Researcher: The surface this binder covers on bacterial aspartate 1-decarboxylase is a patch of strands and loops, with hydrophobic side chains set among polar and charged ones. The binder is an 80-residue minibinder.

Target sequence: MAYRKMLKSKIHRACVTQADLDYEGSITISPELLKAANILPYEAVNVWNITAGTRFETYAITGEKGSTDICVNGAAAHLVTPGDLVIIASFTQILEEDCAAHEPTVVFVDQFNRLKEIRPERIGVKNKIPCSA

Starting design: MTEEEAIQIARENIEEMKRWIFENGTEVEAVYRKMRETFAEAKKIIPSYKLQQVYIKFFLKNFMKAYDKRYAELEALENQ

Computed backbone of the complex, before any changes:
Amino acid sequence: MAYRKMLKSKIHRACVTQADLDYEGSITISPELLKAANILPYEAVNVWNITAGTRFETYAITGEKGSTDICVNGAAAHLVTPGDLVIIASFTQILEEDCAAHEPTVVFVDQFNRLKEIRPERIGVKNKIPCSA
Amino acid sequence: MTEEEAIQIARENIEEMKRWIFENGTEVEAVYRKMRETFAEAKKIIPSYKLQQVYIKFFLKNFMKAYDKRYAELEALENQ
């Protein structure tokens, strides 16, 4: 029996609104977005900063209901600035024989961090710009 | 720079964005690209992290209202 670490979900192109060095290390995300992305409080997430080109691992904590804030807390706040565009990714272990049917969830937000769309994504789809050779 | 000065930059940028969406529409990707350009320019002149937070939060909160109003207006015209 073998497991593979697979992308479970991502919150695509969210805007960091706040970075708080005086709080415990985490990323604060609204309960609505966490639910849409199937991310539990204290679940480990990877944050990929598209704007700065940095990335880090942290854990999610629940923000206020209805909030559009995305706050990077603690030491990771040195890796972002307000206005930065991020992808927040979660991973899970999938039995190898189940991986071919696995469909990660993609949560799309609008330009104000409000939930826009939830849809599956298939890993391995050919890119529009293929490698030469 | 003071918080009031950062907010004034946000107000000016919001007025520019309001004119832009009036002329160009409210399609999410196009508005988002223009907002990103606006943020990048503002961050060049807003010197601190804390002031950038003030700018971003004020901008998003207040432009969201104008965006939603224009979006609804255009949607109503489309559904005539």

How do they fit together?

Modeller: Every structure and outcome here is a model's prediction rather than a laboratory measurement. The binder's helix 2 lies across the target's Arg13, Leu85 and Gln111, while helix 3 runs from the target's Ala19 and Pro82 to its Phe112 and Arg114. Each design is compared with the parent sequence, meaning the best one so far.

Researcher: What does M64L do in helix 3?

Modeller: Computed binding goes down sharply. The binder's Met64 rests against the target's Phe112 and Arg114, and with leucine there is no reliable placement of the binder. A branched side chain may fit this spot less easily than flexible methionine.

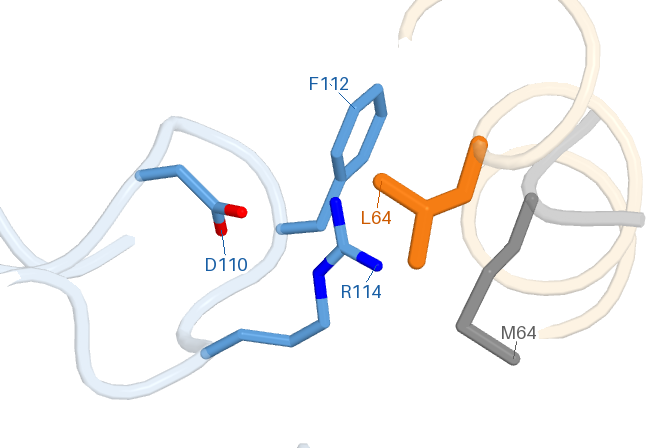
M64L beside the target's Asp110, Phe112 and Arg114, with the old side chain in gray, the new one in orange and target residues in blue. Each close-up shows one of several predicted models, with close polar atoms joined by dashes; a bond that most other predictions lack is treated as absent in the text.

Researcher: And F63Y, next door?

Modeller: It is predicted to be harmless, but no improvement, so the parent sequence stays. Either ring leans on the target's Phe112. Elsewhere, the binder's Tyr32 gains hydrogen bonds to the target backbone at Val109 and Asp110, without a net benefit.

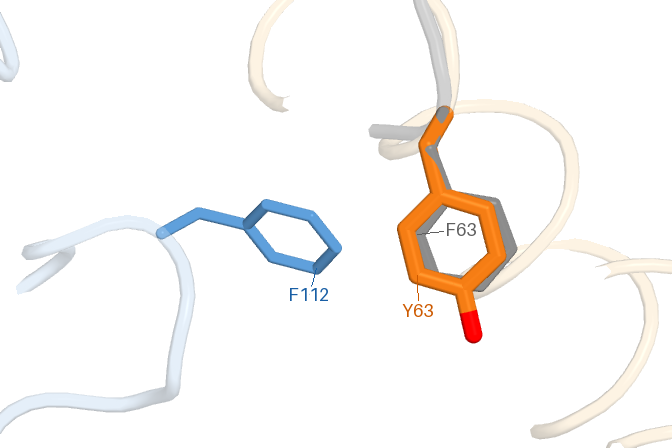
F63Y with the target's Phe112.

Researcher: What about reversing a charge in helix 2 with E29R?

Modeller: The predicted effect is strongly negative. The binder's Glu29 forms a salt bridge with the target's Arg13, whereas the mutant has no dependable bound arrangement. Repulsion between the arginines is a likely cause.

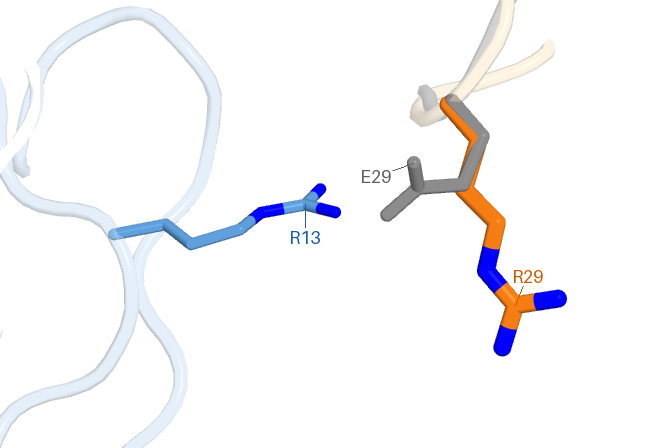
E29R laid onto the parent's pose, near the target's Arg13.

Researcher: How does Y49F fare in helix 3?

Modeller: It scores level with the parent sequence and is not kept. Tyrosine touches the target's Ala19, while phenylalanine meets its Thr81 instead, so the hydroxyl seems dispensable.

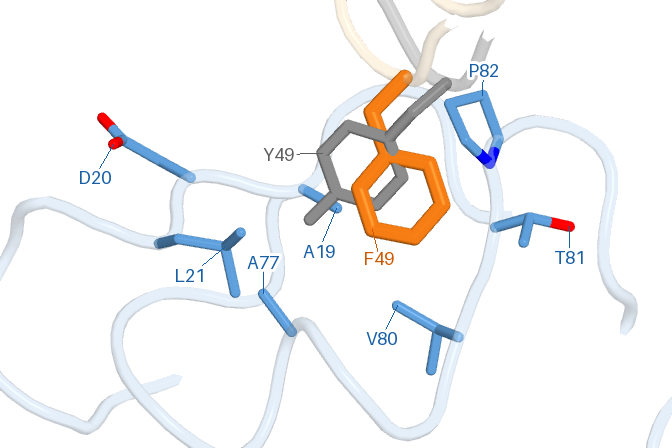
Y49F among target residues including Ala19, Leu21, Thr81 and Pro82.

Researcher: What happens with R36L in helix 2?

Modeller: Predicted affinity decreases steeply. The binder's Arg36 lies against the target's Leu85, which might seem to invite a hydrophobic partner, yet leucine leaves the binder's position uncertain. The site may need a side chain with a polar end.

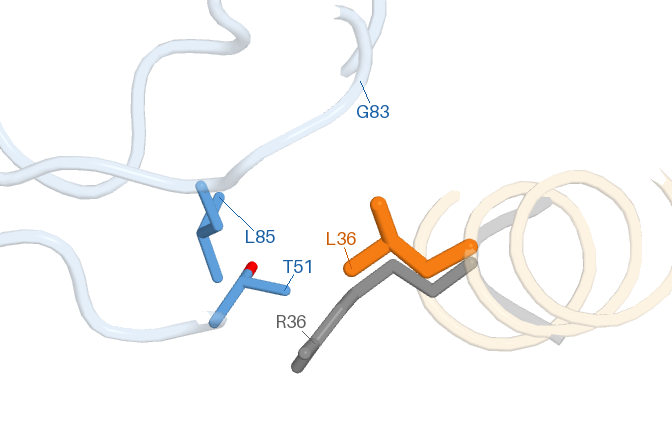
R36L superimposed on the parent's pose, with the target's Thr51, Gly83 and Leu85.

Researcher: And a large aromatic ring in helix 3, M64W?

Modeller: That design scores far below the parent sequence. Methionine's fit against the target's Phe112 and Arg114 gives way to a complex that cannot be modelled with confidence. Tryptophan is perhaps too bulky.

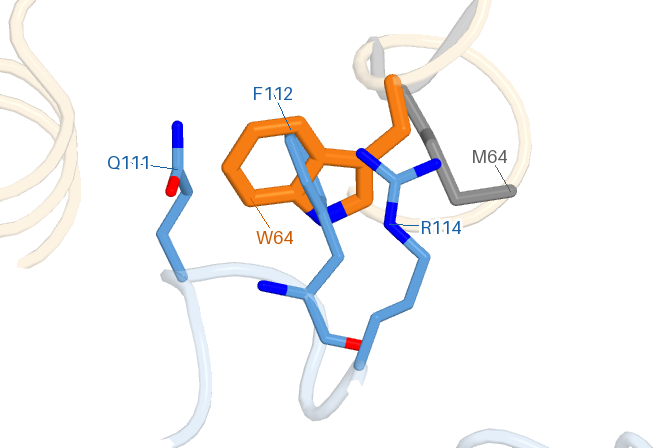
M64W laid onto the parent's pose, beside the target's Gln111, Phe112 and Arg114.

Researcher: What about M64Y?

Modeller: It too is predicted to be very harmful, and methionine stays. Again no trustworthy pose emerges, so the ring's contacts are unknown. Like leucine and tryptophan, tyrosine may be awkward to accommodate beside the target's Phe112 and Arg114.

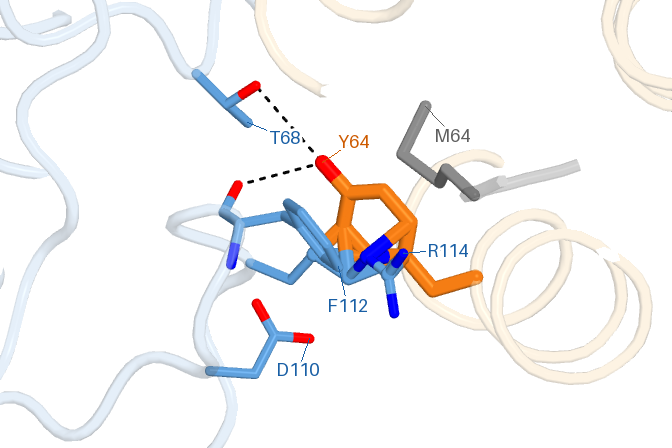
M64Y with the target's Thr68, Asp110, Phe112 and Arg114.

Researcher: How does Q52M, earlier in helix 3, compare?

Modeller: Computed binding goes up greatly, and this becomes the parent sequence. Glutamine touches the target's Pro82, while methionine covers both Thr81 and Pro82, whose nonpolar carbons probably suit it better than an amide. Nearby, the binder's Lys43 trades its hydrogen bonds to that loop for simple contact with Thr81, and the binder's Tyr49 reaches the target's Leu21.

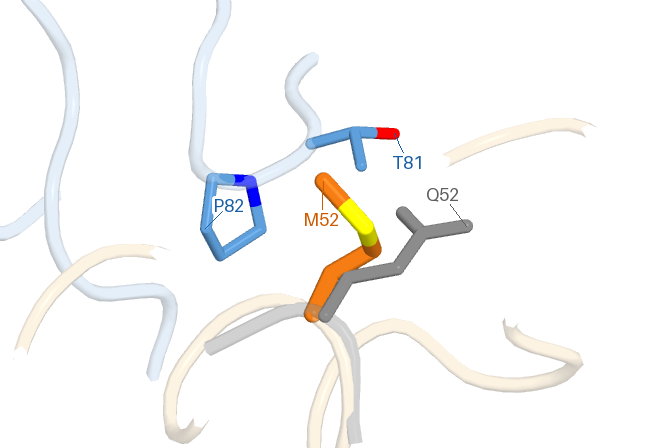
Q52M beside the target's Thr81 and Pro82.

Researcher: With Met52 in place, what does Y32R do in helix 2?

Modeller: The predicted effect is positive, and the mutation is carried forward. Tyrosine hydrogen-bonds to the backbone of the target's Arg13 and sits against its Leu85 and Gln111. Arginine keeps those contacts, lies along Arg13, and adds hydrogen bonds to the target backbone at Val109 and Asp110. Its donor-rich tip suits backbone carbonyls, which apparently outweighs the positive charge of Arg13 close by.

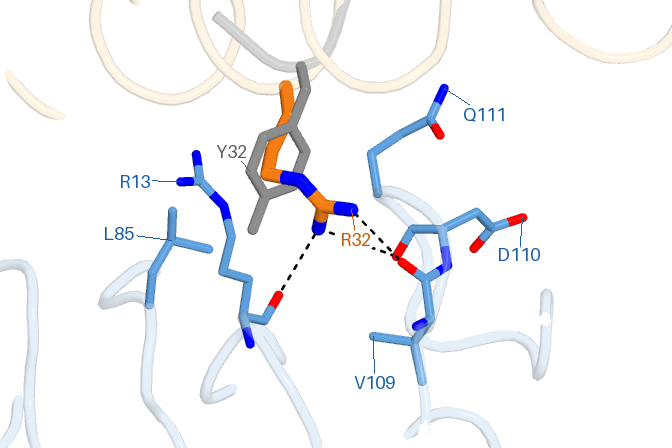
Y32R among the target's Arg13, Leu85, Val109, Asp110 and Gln111.

Researcher: And R36Q, a turn along that helix?

Modeller: Predicted affinity increases, so Gln36 joins the parent sequence. Arginine here only grazes the target's Ile50, Thr51 and Leu85. Glutamine settles against Leu85 and hydrogen-bonds to the target backbone at Gly83. A leucine side chain cannot make that bond, which may help explain why the two substitutions differ.

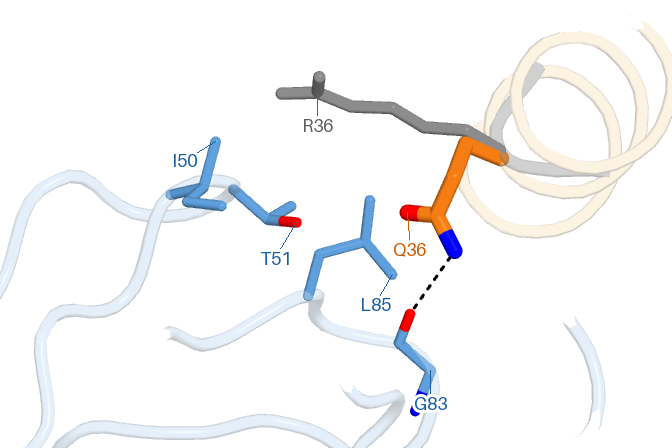
R36Q with the target's Ile50, Thr51, Gly83 and Leu85.

Researcher: What comes of I56T in helix 3?

Modeller: Computed binding is essentially unchanged, and isoleucine stays. It spans the target's Thr17, Pro82 and Gly83, while threonine retains only Pro82. The binder's Lys57 picks up contact with Thr17, possibly compensating.

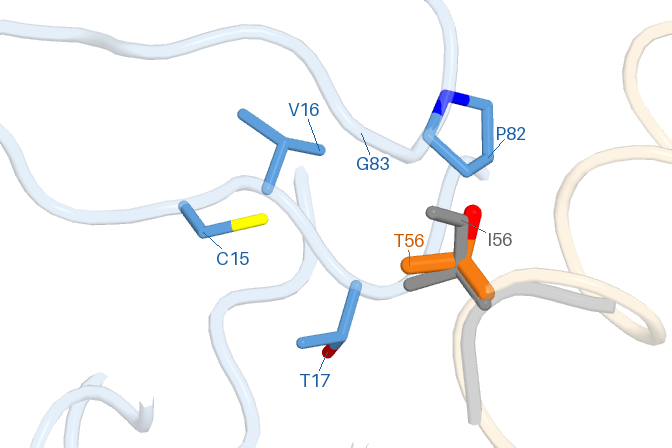
I56T near target residues including Thr17, Pro82 and Gly83.

Researcher: What about K43S in helix 2?

Modeller: The predicted effect is neutral, so lysine remains. It touches the target's Thr81 and forms a salt bridge with its Asp84, whereas serine makes no consistent contact. That ion pair seems to contribute little, as is common where water competes for the charges.

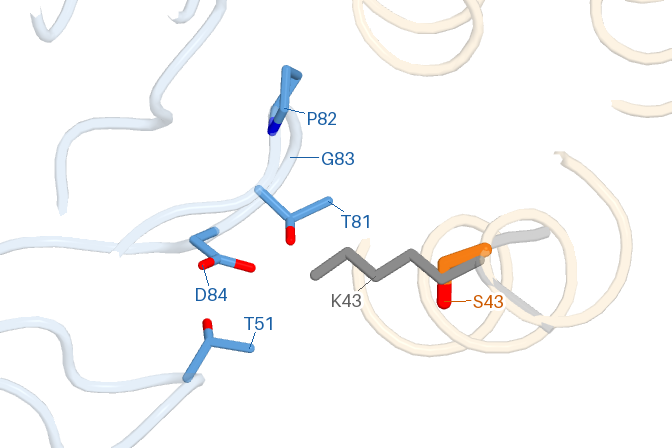
K43S with the target's Thr51 and Thr81 through Asp84.

Researcher: And M35F, in the same helix?

Modeller: It scores about even with the parent sequence and is not adopted. Methionine meets the target's Gln111, and phenylalanine extends to Phe112 as well. However, the binder's Arg32 loses its hydrogen bond to the target backbone at Asp110, so the changes may cancel.

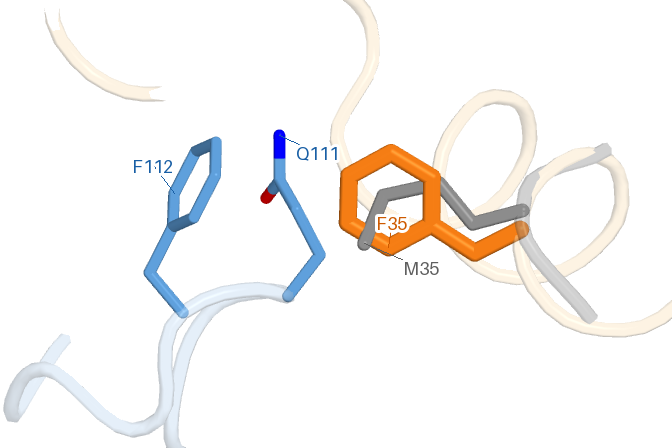
M35F beside the target's Gln111 and Phe112.

Researcher: How does L60M do in helix 3?

Modeller: Predicted affinity holds steady, and leucine is retained. Methionine keeps leucine's contact with the target's Phe112 and also reaches its Cys15, while the binder's Met35 gains contact with Phe112. Either hydrophobic side chain appears sufficient.

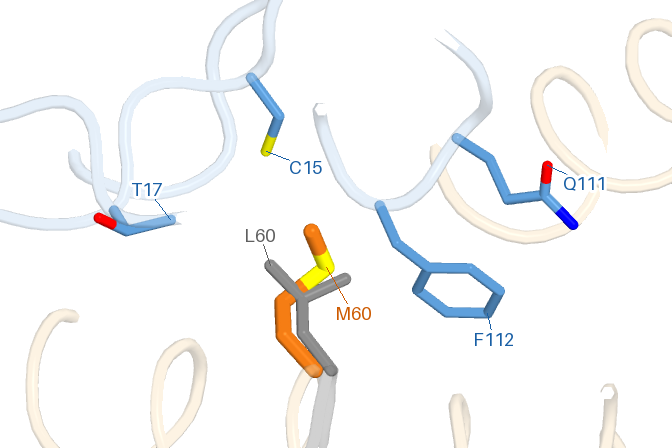
L60M with the target's Cys15, Thr17, Gln111 and Phe112.

Researcher: What does M64S do?

Modeller: It is predicted to be harmless, though it does not displace the parent sequence. Serine still touches the target's Phe112 but gives up Arg114, and the binder's Met35 again reaches Phe112. This suggests that leucine and the aromatics suffer from their shape or bulk. They appear in the starting background, though, and the present parent may simply be more forgiving.

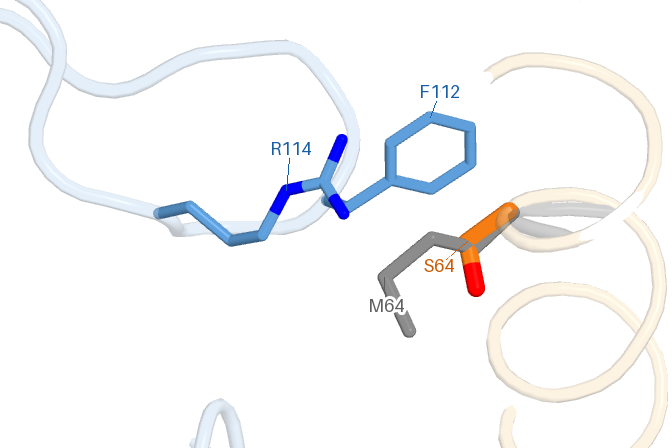
M64S beside the target's Phe112 and Arg114.

Researcher: And Q53S, also in helix 3?

Modeller: Computed binding stays about the same, so glutamine is kept. Both residues touch the target's Gln18 and hydrogen-bond to its backbone at Ala19, which may be the main role here. Serine lacks the contact with the target's Pro82, and the binder's Tyr49 and Met52 let go of the target's Leu21 and Thr81 respectively, at no evident cost.

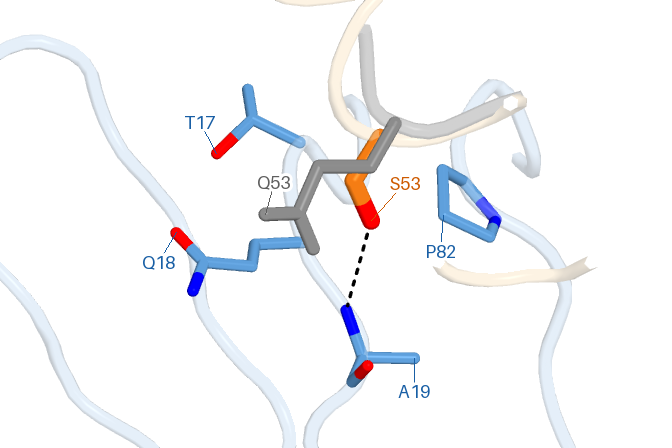
Q53S among the target's Thr17, Gln18, Ala19 and Pro82.

Researcher: Back in helix 2, what about R32W?

Modeller: That scores below the parent sequence. Tryptophan lies against the target's Arg13, Val109, Asp110 and Gln111 but makes none of arginine's backbone hydrogen bonds. The binder's Val28, Val31 and Phe39 also lose target contacts, as though the large ring holds the helix away.

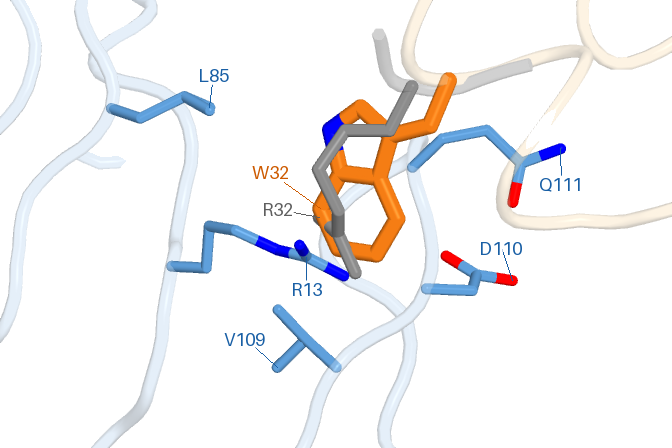
R32W with the target's Arg13, Leu85, Val109, Asp110 and Gln111.

Researcher: And R32Q?

Modeller: Predicted affinity hardly moves, and arginine stays. Glutamine hydrogen-bonds to both the backbone and side chain of the target's Arg13 and still touches its Leu85 and Gln111. Removing the like charge may offset the lost bonds to the target's Val109 and Asp110. The binder's Glu29 also loses its salt bridge, hinting that E29R suffers from more than a missing ion pair.

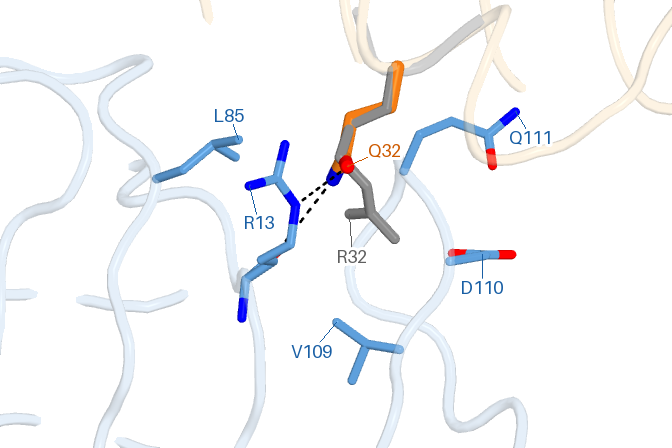
R32Q among the target's Arg13, Leu85, Val109, Asp110 and Gln111.

Researcher: What happens with I56Y in helix 3?

Modeller: Computed binding goes down a long way, so isoleucine remains. Tyrosine keeps the contacts with the target's Thr17, Pro82 and Gly83 and adds Cys15, but the binder's Lys57 loses its salt bridge to the target's Asp69. Since the smaller threonine is tolerated, crowding is a plausible cause.

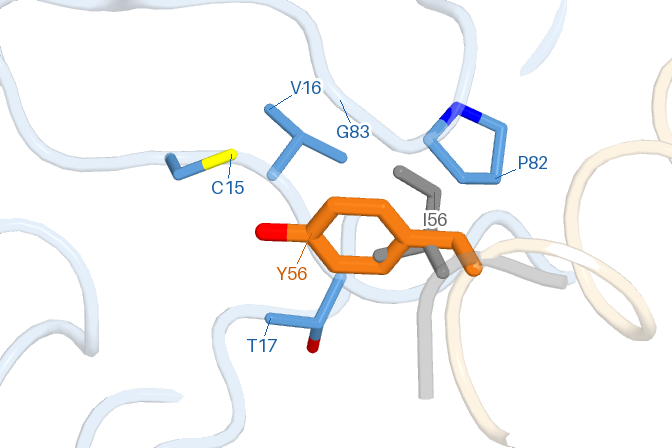
I56Y near the target's Cys15, Val16, Thr17, Pro82 and Gly83.

Researcher: Which design is best overall?

Modeller: The one carrying Y32R/R36Q/Q52M, which scores far above the start and has a confidently predicted interface.

Its sequence: MTEEEAIQIARENIEEMKRWIFENGTEVEAVRRKMQETFAEAKKIIPSYKLMQVYIKFFLKNFMKAYDKRYAELEALENQ

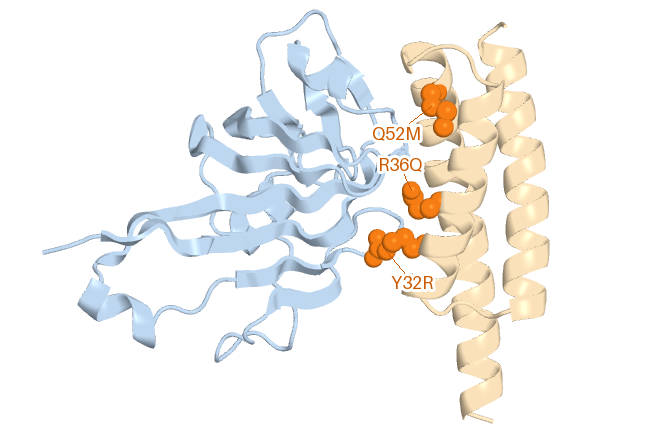
The whole final complex, with the target in pale blue, the binder in pale orange and the Y32R/R36Q/Q52M side chains as orange spheres.

Researcher: So what does this target want from a binder?

Modeller: The predictions favor methionine at binder position 52, against the target's Thr81 and Pro82, and polar side chains that reach the target's backbone: arginine or glutamine at 32, and glutamine at 36. Binder positions 60, 63, 64 and 67 surround the target's Phe112 with largely hydrophobic side chains, and conservative swaps at 60 and 63 are tolerated. Positions 35, 43, 49 and 53 also show some latitude.

On the binder, the predictions argue against arginine at 29 facing the target's Arg13, aromatic rings at 32, leucine at 36 and tyrosine at 56, where isoleucine or threonine fits. At 64 they accept methionine or serine and, at least in the starting background, strongly disfavor leucine, tryptophan and tyrosine.